# Nanobody recognition of a Streptomyces acyl carrier protein

The target is an acyl carrier protein from Streptomyces syringium: MSGVYDAVFGVLTGTLAVPAAEVGPQRDLDALHLDSLARAELALTLKELLGVPCSDHDVPATATVGGLAALLDARLADRTRAPGGEAP

The starting nanobody, numbered sequentially along its chain, is: EVQLLESGGGLVQPGGSLRLSCAASGRTFSILSMGWFRQAPGKGREFVATIRWSTGTTYYGDSVKGRFTISRDNSKNTAYLQMNSLRAEDTAVYYCAAEVFIYSGGRVIGLKEYWGQGTQVTVSS

Predicted complex (target, then binder):
């Protein structure tokens, strides 16, 4: 299980208070009872936590938890810029 | 906190080889990626190579493709950079860098970037 999935899981179960027993890779966001405002908060929180693009368009009600994690993992992989600024 | 421990640099003749190592240590982390950047005197920092930890997928800068190989050993939290067919223009300080998930209370609380102190590689006849 990747750290990206753990991040999505943590925001769902912490910030958004989704019961952990309800979260799984194949569960869609609608099945977790996340309305559009909650999904927007999910996107914003993941964007800030991971430092990659994530907006309302990335978290439709039909998205699965695993699919969202895979999307964000791919965006982290697509970074073409060097991490950080100056060397020590 | 996480620390990167680098080793493996030195002086080598053109056409020679060196192997760099970078080991991550610390508490409550998992690695997203690890890699190397280099900086020659009077020049900006140049991307060399990176490896995604979960998949083993590798990426290389254009100037080193075909000559350098990055790999990892998950059990040791260590990445390796095998540098073959070295040239004078490869002379630089090589910096290991890692992106690391930091956990607290069983949850990811951040994705942080760490840098090693740098290792001199000198290619000279």
């Amino acid at each position: 299980m990747s750290g990206v999935y753990d991040a999505v899981f943590g925001v769902l179960t912490g910030t958004l208070a989704v019961p952990a027993a309800e979260v799984g890779p194949q569960r869609d966001l609608d099945a977790l009872h996340l309305d559009s405002l909650a999904r927007a908060e999910l996107a914003l929180t993941l964007k800030e936590l991971l430092g990659v693009p994530c907006s309302d368009h990335d978290v439709p009600a039909t998205a699965t938890v695993g699919g969202l994690a895979a999307l964000l993992d791919a965006r982290l992989a697509d970074r073409t810029r060097a991490p950080g600024g100056e060397a020590p | 906190e996480v620390q990167l421990l680098e080793s493996g640099g030195g002086l080598v003749q053109p056409g020679g080889s060196l192997r760099l190592s970078c080991a991550a240590s610390g508490r409550t982390f998992s690695i997203l990626s690890m890699g190397w950047f280099r900086q020659a005197p009077g020049k900006g920092r140049e991307f060399v190579a990176t490896i995604r930890w979960s998949t083993g997928t590798t990426y290389y800068g254009d100037s080193v493709k075909g000559r350098f190989t990055i790999s990892r050993d998950n059990s040791k939290n260590t990445a390796y950079l095998q540098m073959n067919s070295l040239r004078a223009e490869d002379t630089a300080v090589y910096y290991c860098a890692a992106e690391v998930f930091i956990y607290s209370g069983g949850r990811v609380i951040g994705l942080k970037e760490y840098w090693g102190q740098g290792t001199q590689v000198t290619v000279s006849s």

All structures and effects on binding described here are computed, and none has been measured.

## CDR3 and CDR2 along the target's helices

The variant p.Ile109Leu/p.Leu111Arg/p.Glu113Asp is a far poorer predicted binder than the starting design, which remains the template for further mutation. Originally, Leu111 rests against target Leu76, Ile109 grazes target Leu49, and Glu113 has no lasting partner. The variant cannot be placed reliably on the target. A charged arginine may disrupt the leucine pairing, but the three effects cannot be separated.

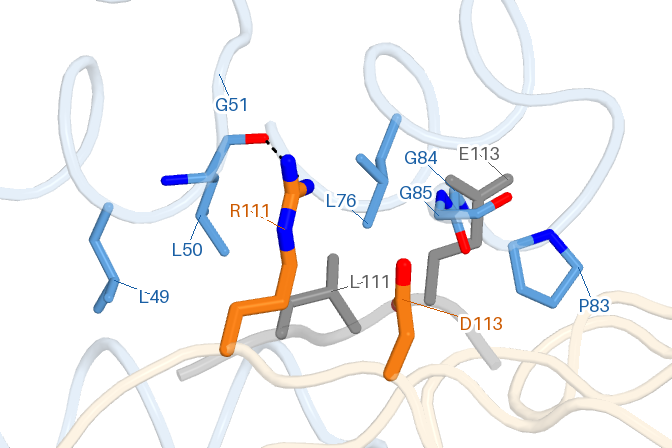
Mutations p.Leu111Arg/p.Glu113Asp, with old side chains in gray, new ones in orange and target residues, including Leu49, Leu76 and Pro83, in blue. Only one of the repeated predictions is pictured each time, with dashes for its possible hydrogen bonds; only those that persist from model to model count as bonds in the text.

Introducing p.Arg52Glu/p.Phe101Tyr/p.Tyr103Leu is predicted to impair binding severely, so the template stays. Arg52 forms a salt bridge and a backbone hydrogen bond with target Asp73, Phe101 covers target Gly3 and Val4, and Tyr103 hydrogen-bonds to target Asp6. No dependable complex emerges for the variant. Glutamate would face a like charge, tyrosine adds polarity and leucine lacks the hydroxyl, so any of them could contribute.

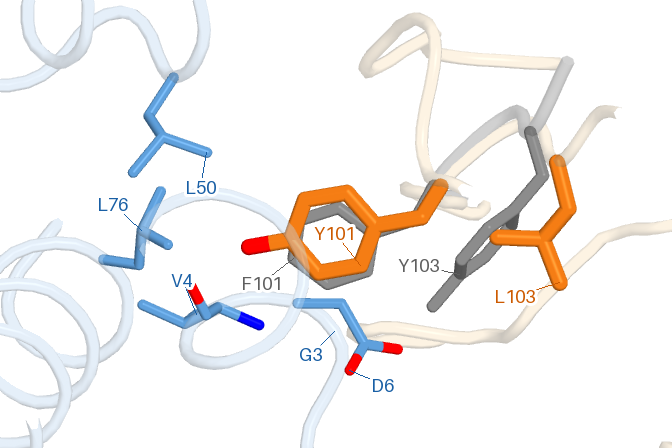
Mutations p.Phe101Tyr/p.Tyr103Leu, laid onto the template's pose, near target Gly3, Val4 and Asp6.

The CDR3 mutation p.Arg107Ile is predicted to improve binding and enters the template. Arginine only brushes target Gly10, Thr13 and Gly14, whereas isoleucine settles against Gly10. Glycines leave a helix face open to close approach, and this uncharged patch probably suits a compact hydrophobic group better than a long, charged one.

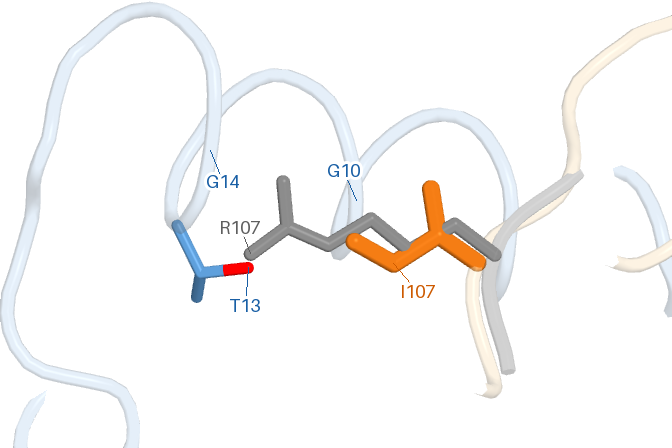
Mutation p.Arg107Ile beside target Gly10, Thr13 and Gly14.

With p.Ser30Gly/p.Val108Pro/p.Ile109Ser, the nanobody is a better predicted binder, and all three mutations are kept. Val108 lies against target Asp6 and Ala7, while proline meets Ala7, Gly10 and Leu49. Position 30 loses its faint touch on target Gly3, and position 109 still grazes Leu49.

The pose also shifts. Arg52 gains a backbone hydrogen bond to target Asp73, as seen in the starting design, while Tyr59 reaches target Ala77 and Phe101 target Ala7. The links from Leu32, Phe101 and Tyr103 to target Leu76, Val4 and Asp6, respectively, are lost. Proline may stiffen the loop usefully, though no single mutation can take the credit.

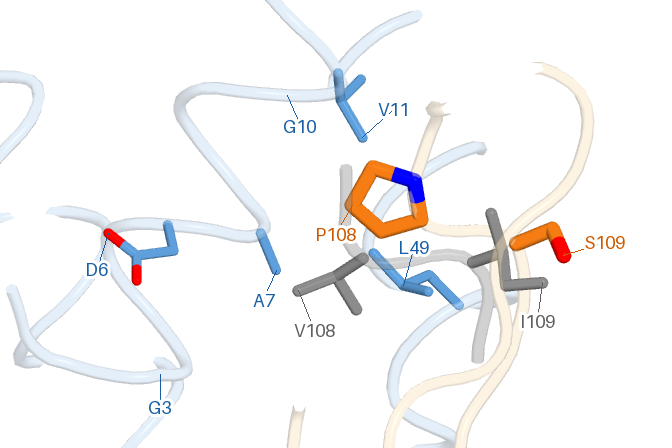
Mutations p.Val108Pro/p.Ile109Ser near target Asp6, Ala7, Gly10 and Leu49.

## The Asp73–Arg81 stretch and the CDR3 loop

A large loss of predicted binding follows p.Arg52Lys/p.Tyr59Phe/p.Glu113Asp, and the template is unchanged. Arg52 holds target Asp73, Tyr59 leans on target Ala77 and Arg81, and Glu113 has no stable contact. The variant yields no trustworthy arrangement. Although each exchange is conservative, lysine lacks arginine's forked hydrogen-bonding group, phenylalanine lacks the hydroxyl and aspartate is shorter. Which difference matters is unresolved.

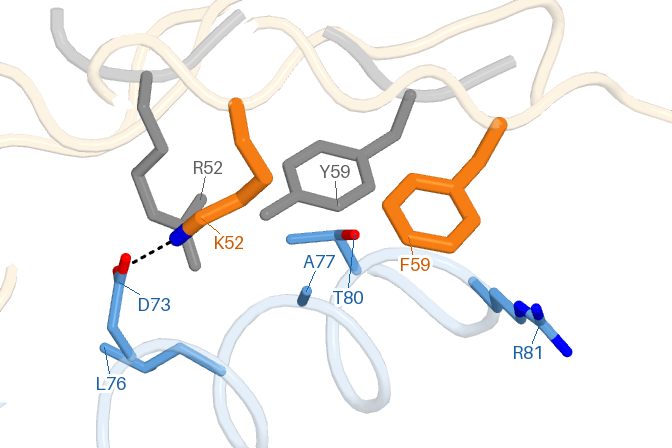
Mutations p.Arg52Lys/p.Tyr59Phe near target Asp73, Ala77 and Arg81.

In CDR2, p.Tyr59Trp gives a poorer predicted binder and is set aside. Tryptophan meets the same target residues as tyrosine, Ala77 and Arg81. The larger ring finds no new partner, and the contacts do not explain the decline.

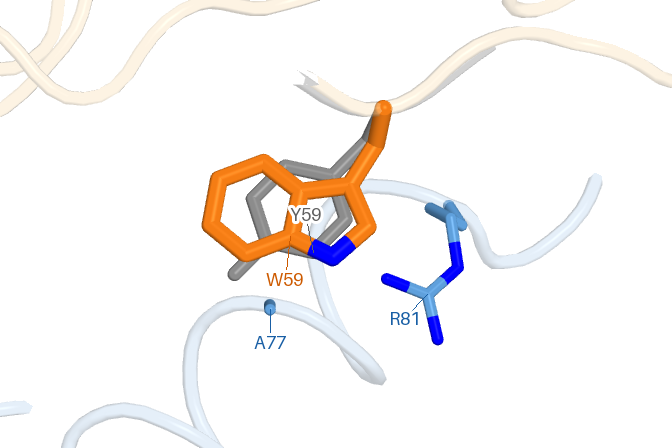
Mutation p.Tyr59Trp against target Ala77 and Arg81.

The mutation p.Pro108Ile is predicted to impair binding sharply, so proline stays. Its ring fits against target Ala7, Gly10 and Leu49, while the isoleucine variant has no reliable placement. Hydrophobicity alone seems insufficient here, and proline's compactness or backbone restraint may matter.

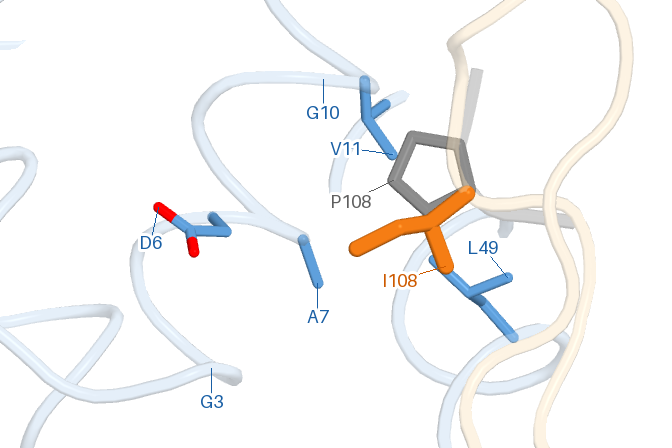
Mutation p.Pro108Ile near target Ala7, Gly10, Val11 and Leu49.

Late in CDR3, p.Glu113Met makes a much poorer predicted binder and is dropped. Glutamate has no persistent target contact, yet with methionine the complex can no longer be modelled with confidence. The contacts offer no explanation.

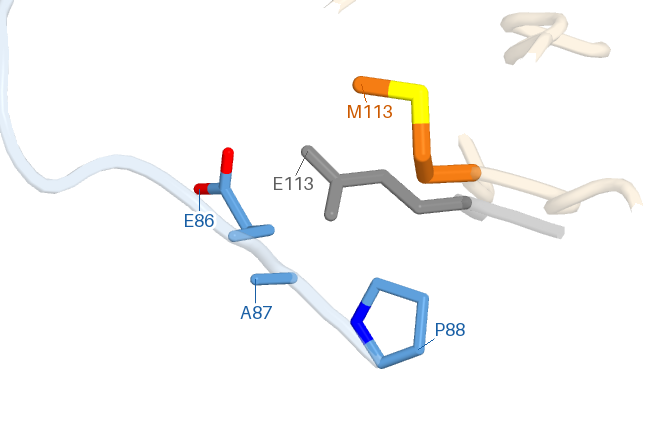
Mutation p.Glu113Met with target Glu86, Ala87 and Pro88.

Predicted binding is impaired by p.Arg52His, and the template keeps arginine. Histidine hydrogen-bonds to target Asp73 and touches Leu76 and Ala77, but forms no salt bridge. Binder Phe29, Leu32 and Ser54 gain contacts with target Asp6, Leu76 and Asp73, respectively, while Phe47 leaves target Arg81. These additions apparently do not compensate for arginine's charge and reach.

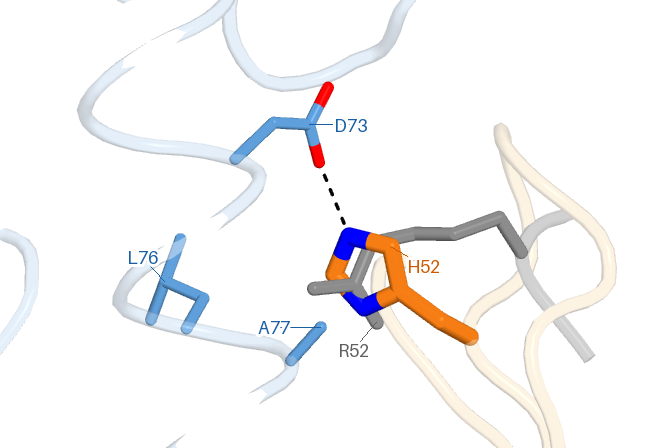
Mutation p.Arg52His beside target Asp73, Leu76 and Ala77.

## The base and flank of CDR3

The charge reversal p.Glu113Lys is predicted to improve binding and joins the template. Neither side chain contacts the target steadily, so direct interactions do not account for the gain. A longer-range attraction to the acidic target is conceivable, but would not explain the result with methionine.

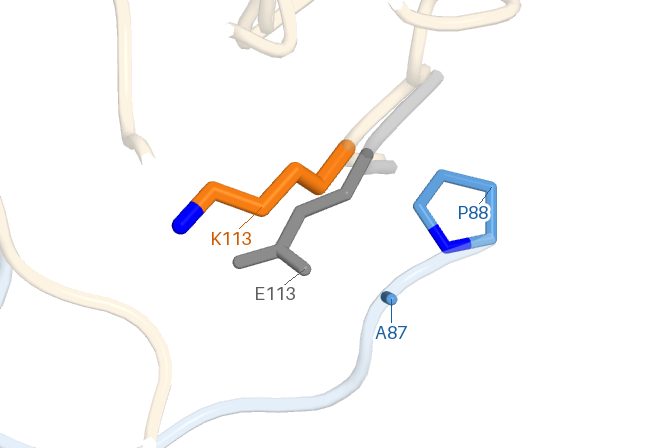
Mutation p.Glu113Lys with target Ala87 and Pro88.

At the start of CDR3, p.Glu99Gln produces a poorer predicted binder and is not retained. Glutamate forms a salt bridge with target Arg79, whereas glutamine touches and hydrogen-bonds to target Thr80. Binder Leu32 also meets target Leu76, and Trp115 bonds to the backbone of target Glu86. Since the two side chains are similar in size, the lost charge pair is the likely cause.

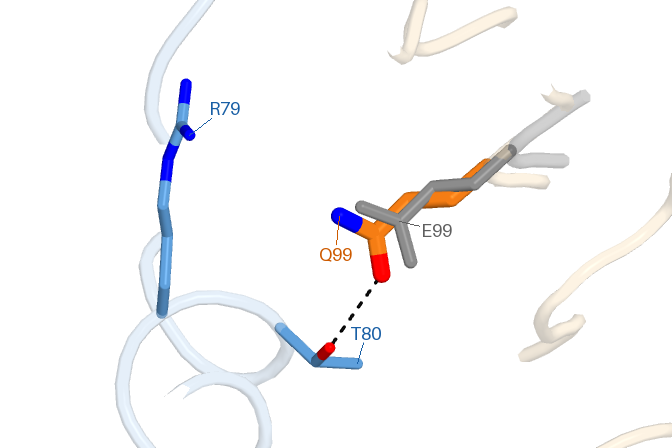
Mutation p.Glu99Gln near target Arg79 and Thr80.

On its own, p.Phe101Tyr is predicted to impair binding greatly, and phenylalanine remains. Its ring sits among target Gly3, Ala7 and Leu50, but the tyrosine variant finds no convincing position. This nonpolar site probably offers neither room nor a partner for a hydroxyl. The mutation may therefore have been enough to undermine the earlier triple variant containing it.

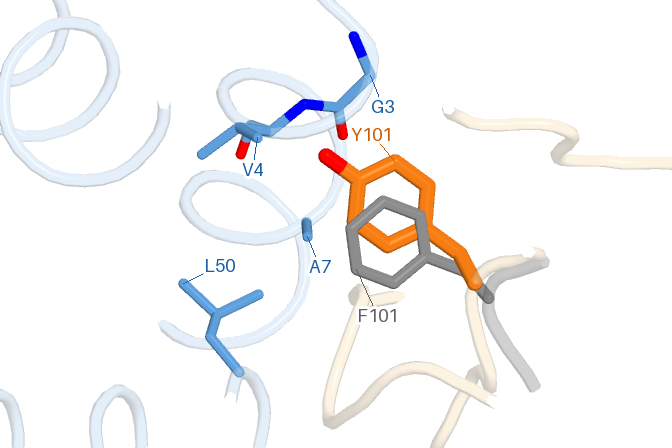
Mutation p.Phe101Tyr, laid onto the template's pose, among target Gly3, Val4, Ala7 and Leu50.

## The surface around target Ala7, Gly10 and Leu49

The variant p.Pro108Leu is a far poorer predicted binder and is discarded. Leucine keeps proline's contacts with target Ala7 and Leu49 but misses Gly10. Binder Ile107 also leaves target Gly14, its partner in this template, although Glu99 gains target Thr80. The bulkier residue may hold the loop away from the helix.

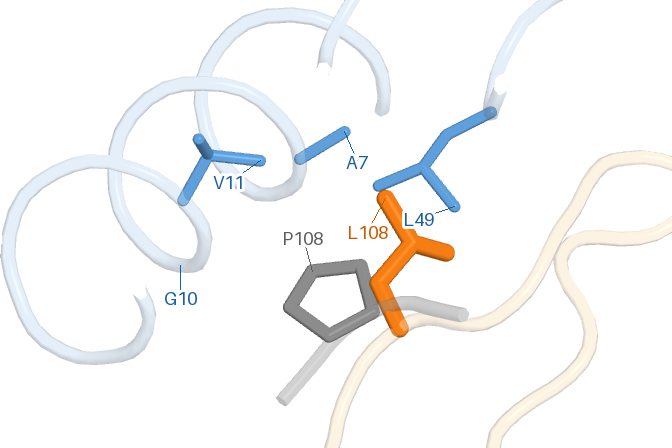
Mutation p.Pro108Leu near target Ala7, Gly10, Val11 and Leu49.

Tested again, now with Lys113 present, p.Pro108Ile is predicted to impair binding heavily and is not adopted. Isoleucine lies against target Asp6 and Ala7, giving up Gly10 and Leu49. Binder Phe101 loses target Ala7 and Ile107 loses target Gly14, suggesting that proline helps to seat its neighbors.

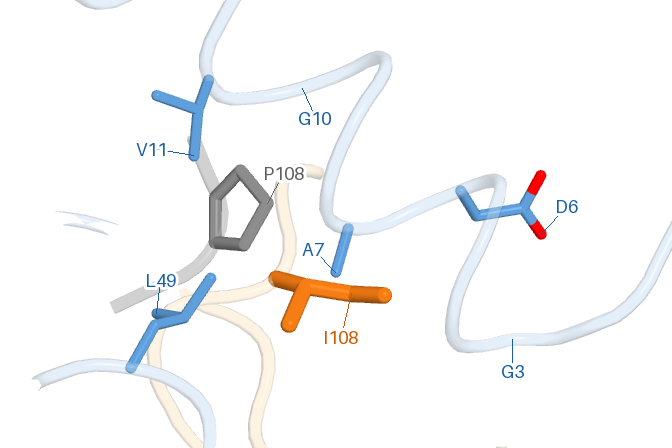
Mutation p.Pro108Ile near target Asp6, Ala7, Gly10 and Leu49.

With p.Pro108Asn, predicted binding is severely impaired, and the template is left as it is. No credible complex is obtained. Asparagine removes the backbone restraint, as leucine and isoleucine do, and would bring a polar amide to the nonpolar surface of target Ala7, Gly10 and Leu49.

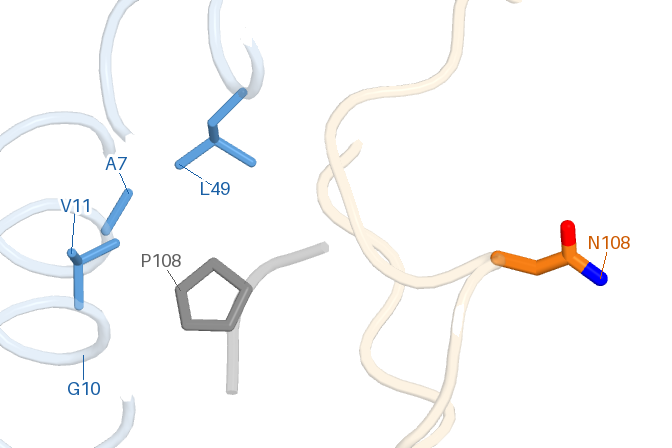
Mutation p.Pro108Asn, laid onto the template's pose, near target Ala7, Gly10 and Leu49.

Two residues along, p.Gly110Asp yields a better predicted binder and is carried forward. Both glycine and aspartate only skim target Leu49. However, Phe101 now reaches that leucine, Tyr103 hydrogen-bonds to the backbone of target Ala7, and Pro108 adds target Val11. The benefit seems indirect, perhaps because replacing a flexible glycine settles the loop into a closer fit.

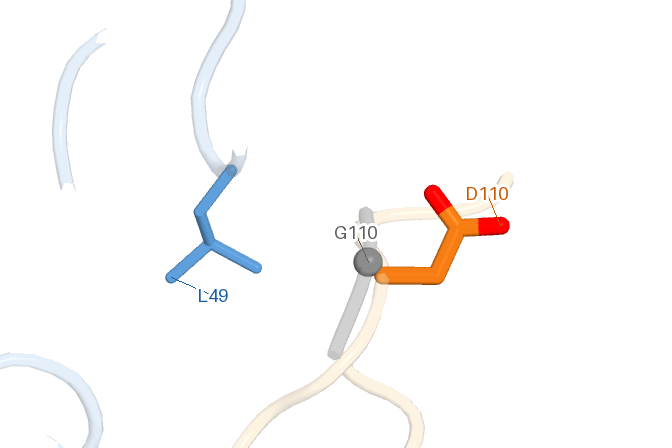
Mutation p.Gly110Asp beside target Leu49.

## CDR2, CDR3 and the target's N-terminal region

The combination p.Ser54Gly/p.Gly106Lys/p.Pro108Leu is predicted to impair binding markedly and is passed over. Ser54 lightly touches target Met1, Ser2 and Gly3, and Gly106 grazes target Gly10, but neither replacement keeps a steady contact. Leu108 retains target Ala7 and Leu49 without Gly10 or Val11, and Phe101 loses Leu49. Because p.Pro108Leu alone is strongly unfavorable, it is the likeliest cause.

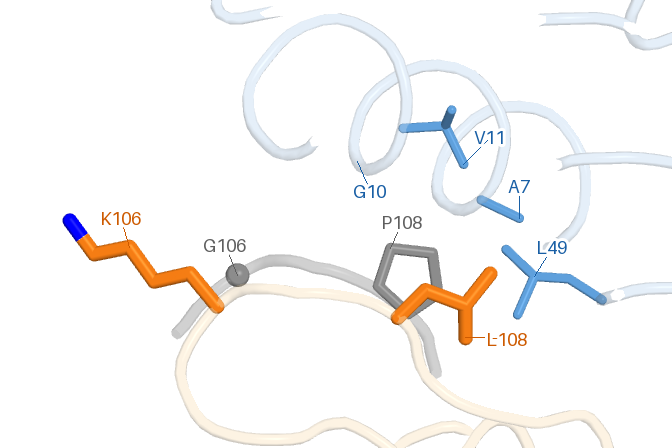
Mutations p.Gly106Lys/p.Pro108Leu near target Ala7, Gly10, Val11 and Leu49.

The CDR2 mutation p.Thr55Gln leaves predicted binding essentially unchanged, so threonine stays. Both residues rest against target Ser2, and framework Phe37 picks up target Pro83 without evident benefit. This contact appears to accept either polar side chain.

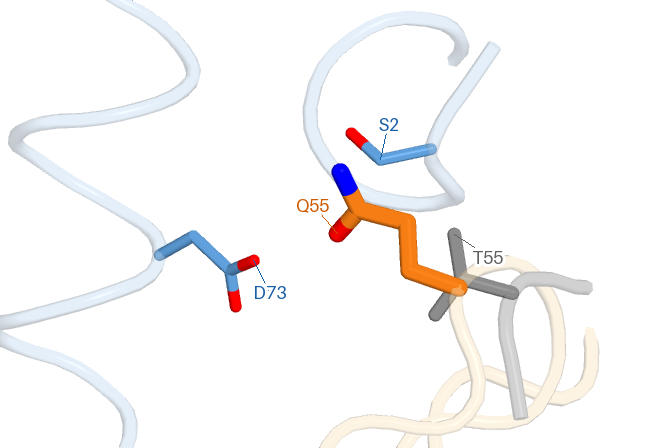
Mutation p.Thr55Gln with target Ser2 and Asp73.

## What the target asks of a binder

The best design carries p.Ser30Gly/p.Arg107Ile/p.Val108Pro/p.Ile109Ser/p.Gly110Asp/p.Glu113Lys. It is a far better predicted binder than the starting design, and its interface is modelled with confidence.

Its sequence is: EVQLLESGGGLVQPGGSLRLSCAASGRTFGILSMGWFRQAPGKGREFVATIRWSTGTTYYGDSVKGRFTISRDNSKNTAYLQMNSLRAEDTAVYYCAAEVFIYSGGIPSDLKKYWGQGTQVTVSS

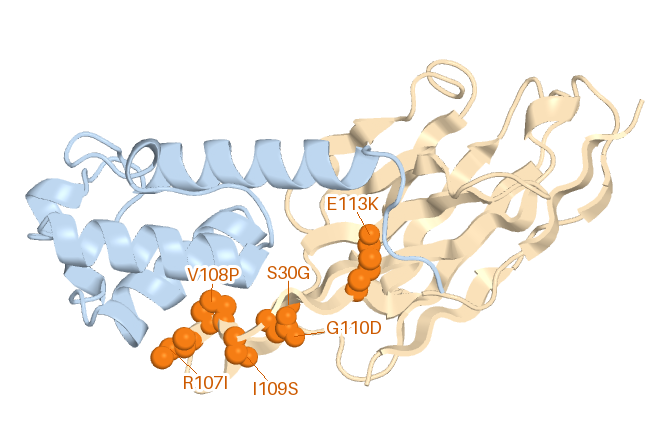
The final complex, with the target in pale blue, the binder in pale orange and side chains that differ from the start as orange spheres.

The predictions favor a closely fitted, nonpolar CDR3 surface. Phenylalanine at 101 covers target Gly3, Val4, Ala7, Leu49 and Leu50, proline at 108 fits against Ala7, Gly10, Val11 and Leu49, and isoleucine at 107 lies over Gly14. They also favor two charge pairs, binder Arg52 with target Asp73 and binder Glu99 with target Arg79. Tyrosine is preferred to tryptophan at 59, beside target Ala77. Asp110 and Lys113 help despite having little or no direct contact.

Other contacts are present but not tested individually. Binder Leu32 meets target Gly3 and Val4, Tyr103 bonds to the backbone of target Ala7, and Leu111 pairs with target Leu76. In the framework, Phe47 meets target Thr80 and Arg81, while Arg45, Tyr95 and Trp115 hold the target's Glu86–Pro88 tail.

The predictions argue against a hydroxyl on the ring at 101, against isoleucine, leucine or asparagine at 108, against methionine at 113, and against exchanging either salt bridge for neutral hydrogen bonds.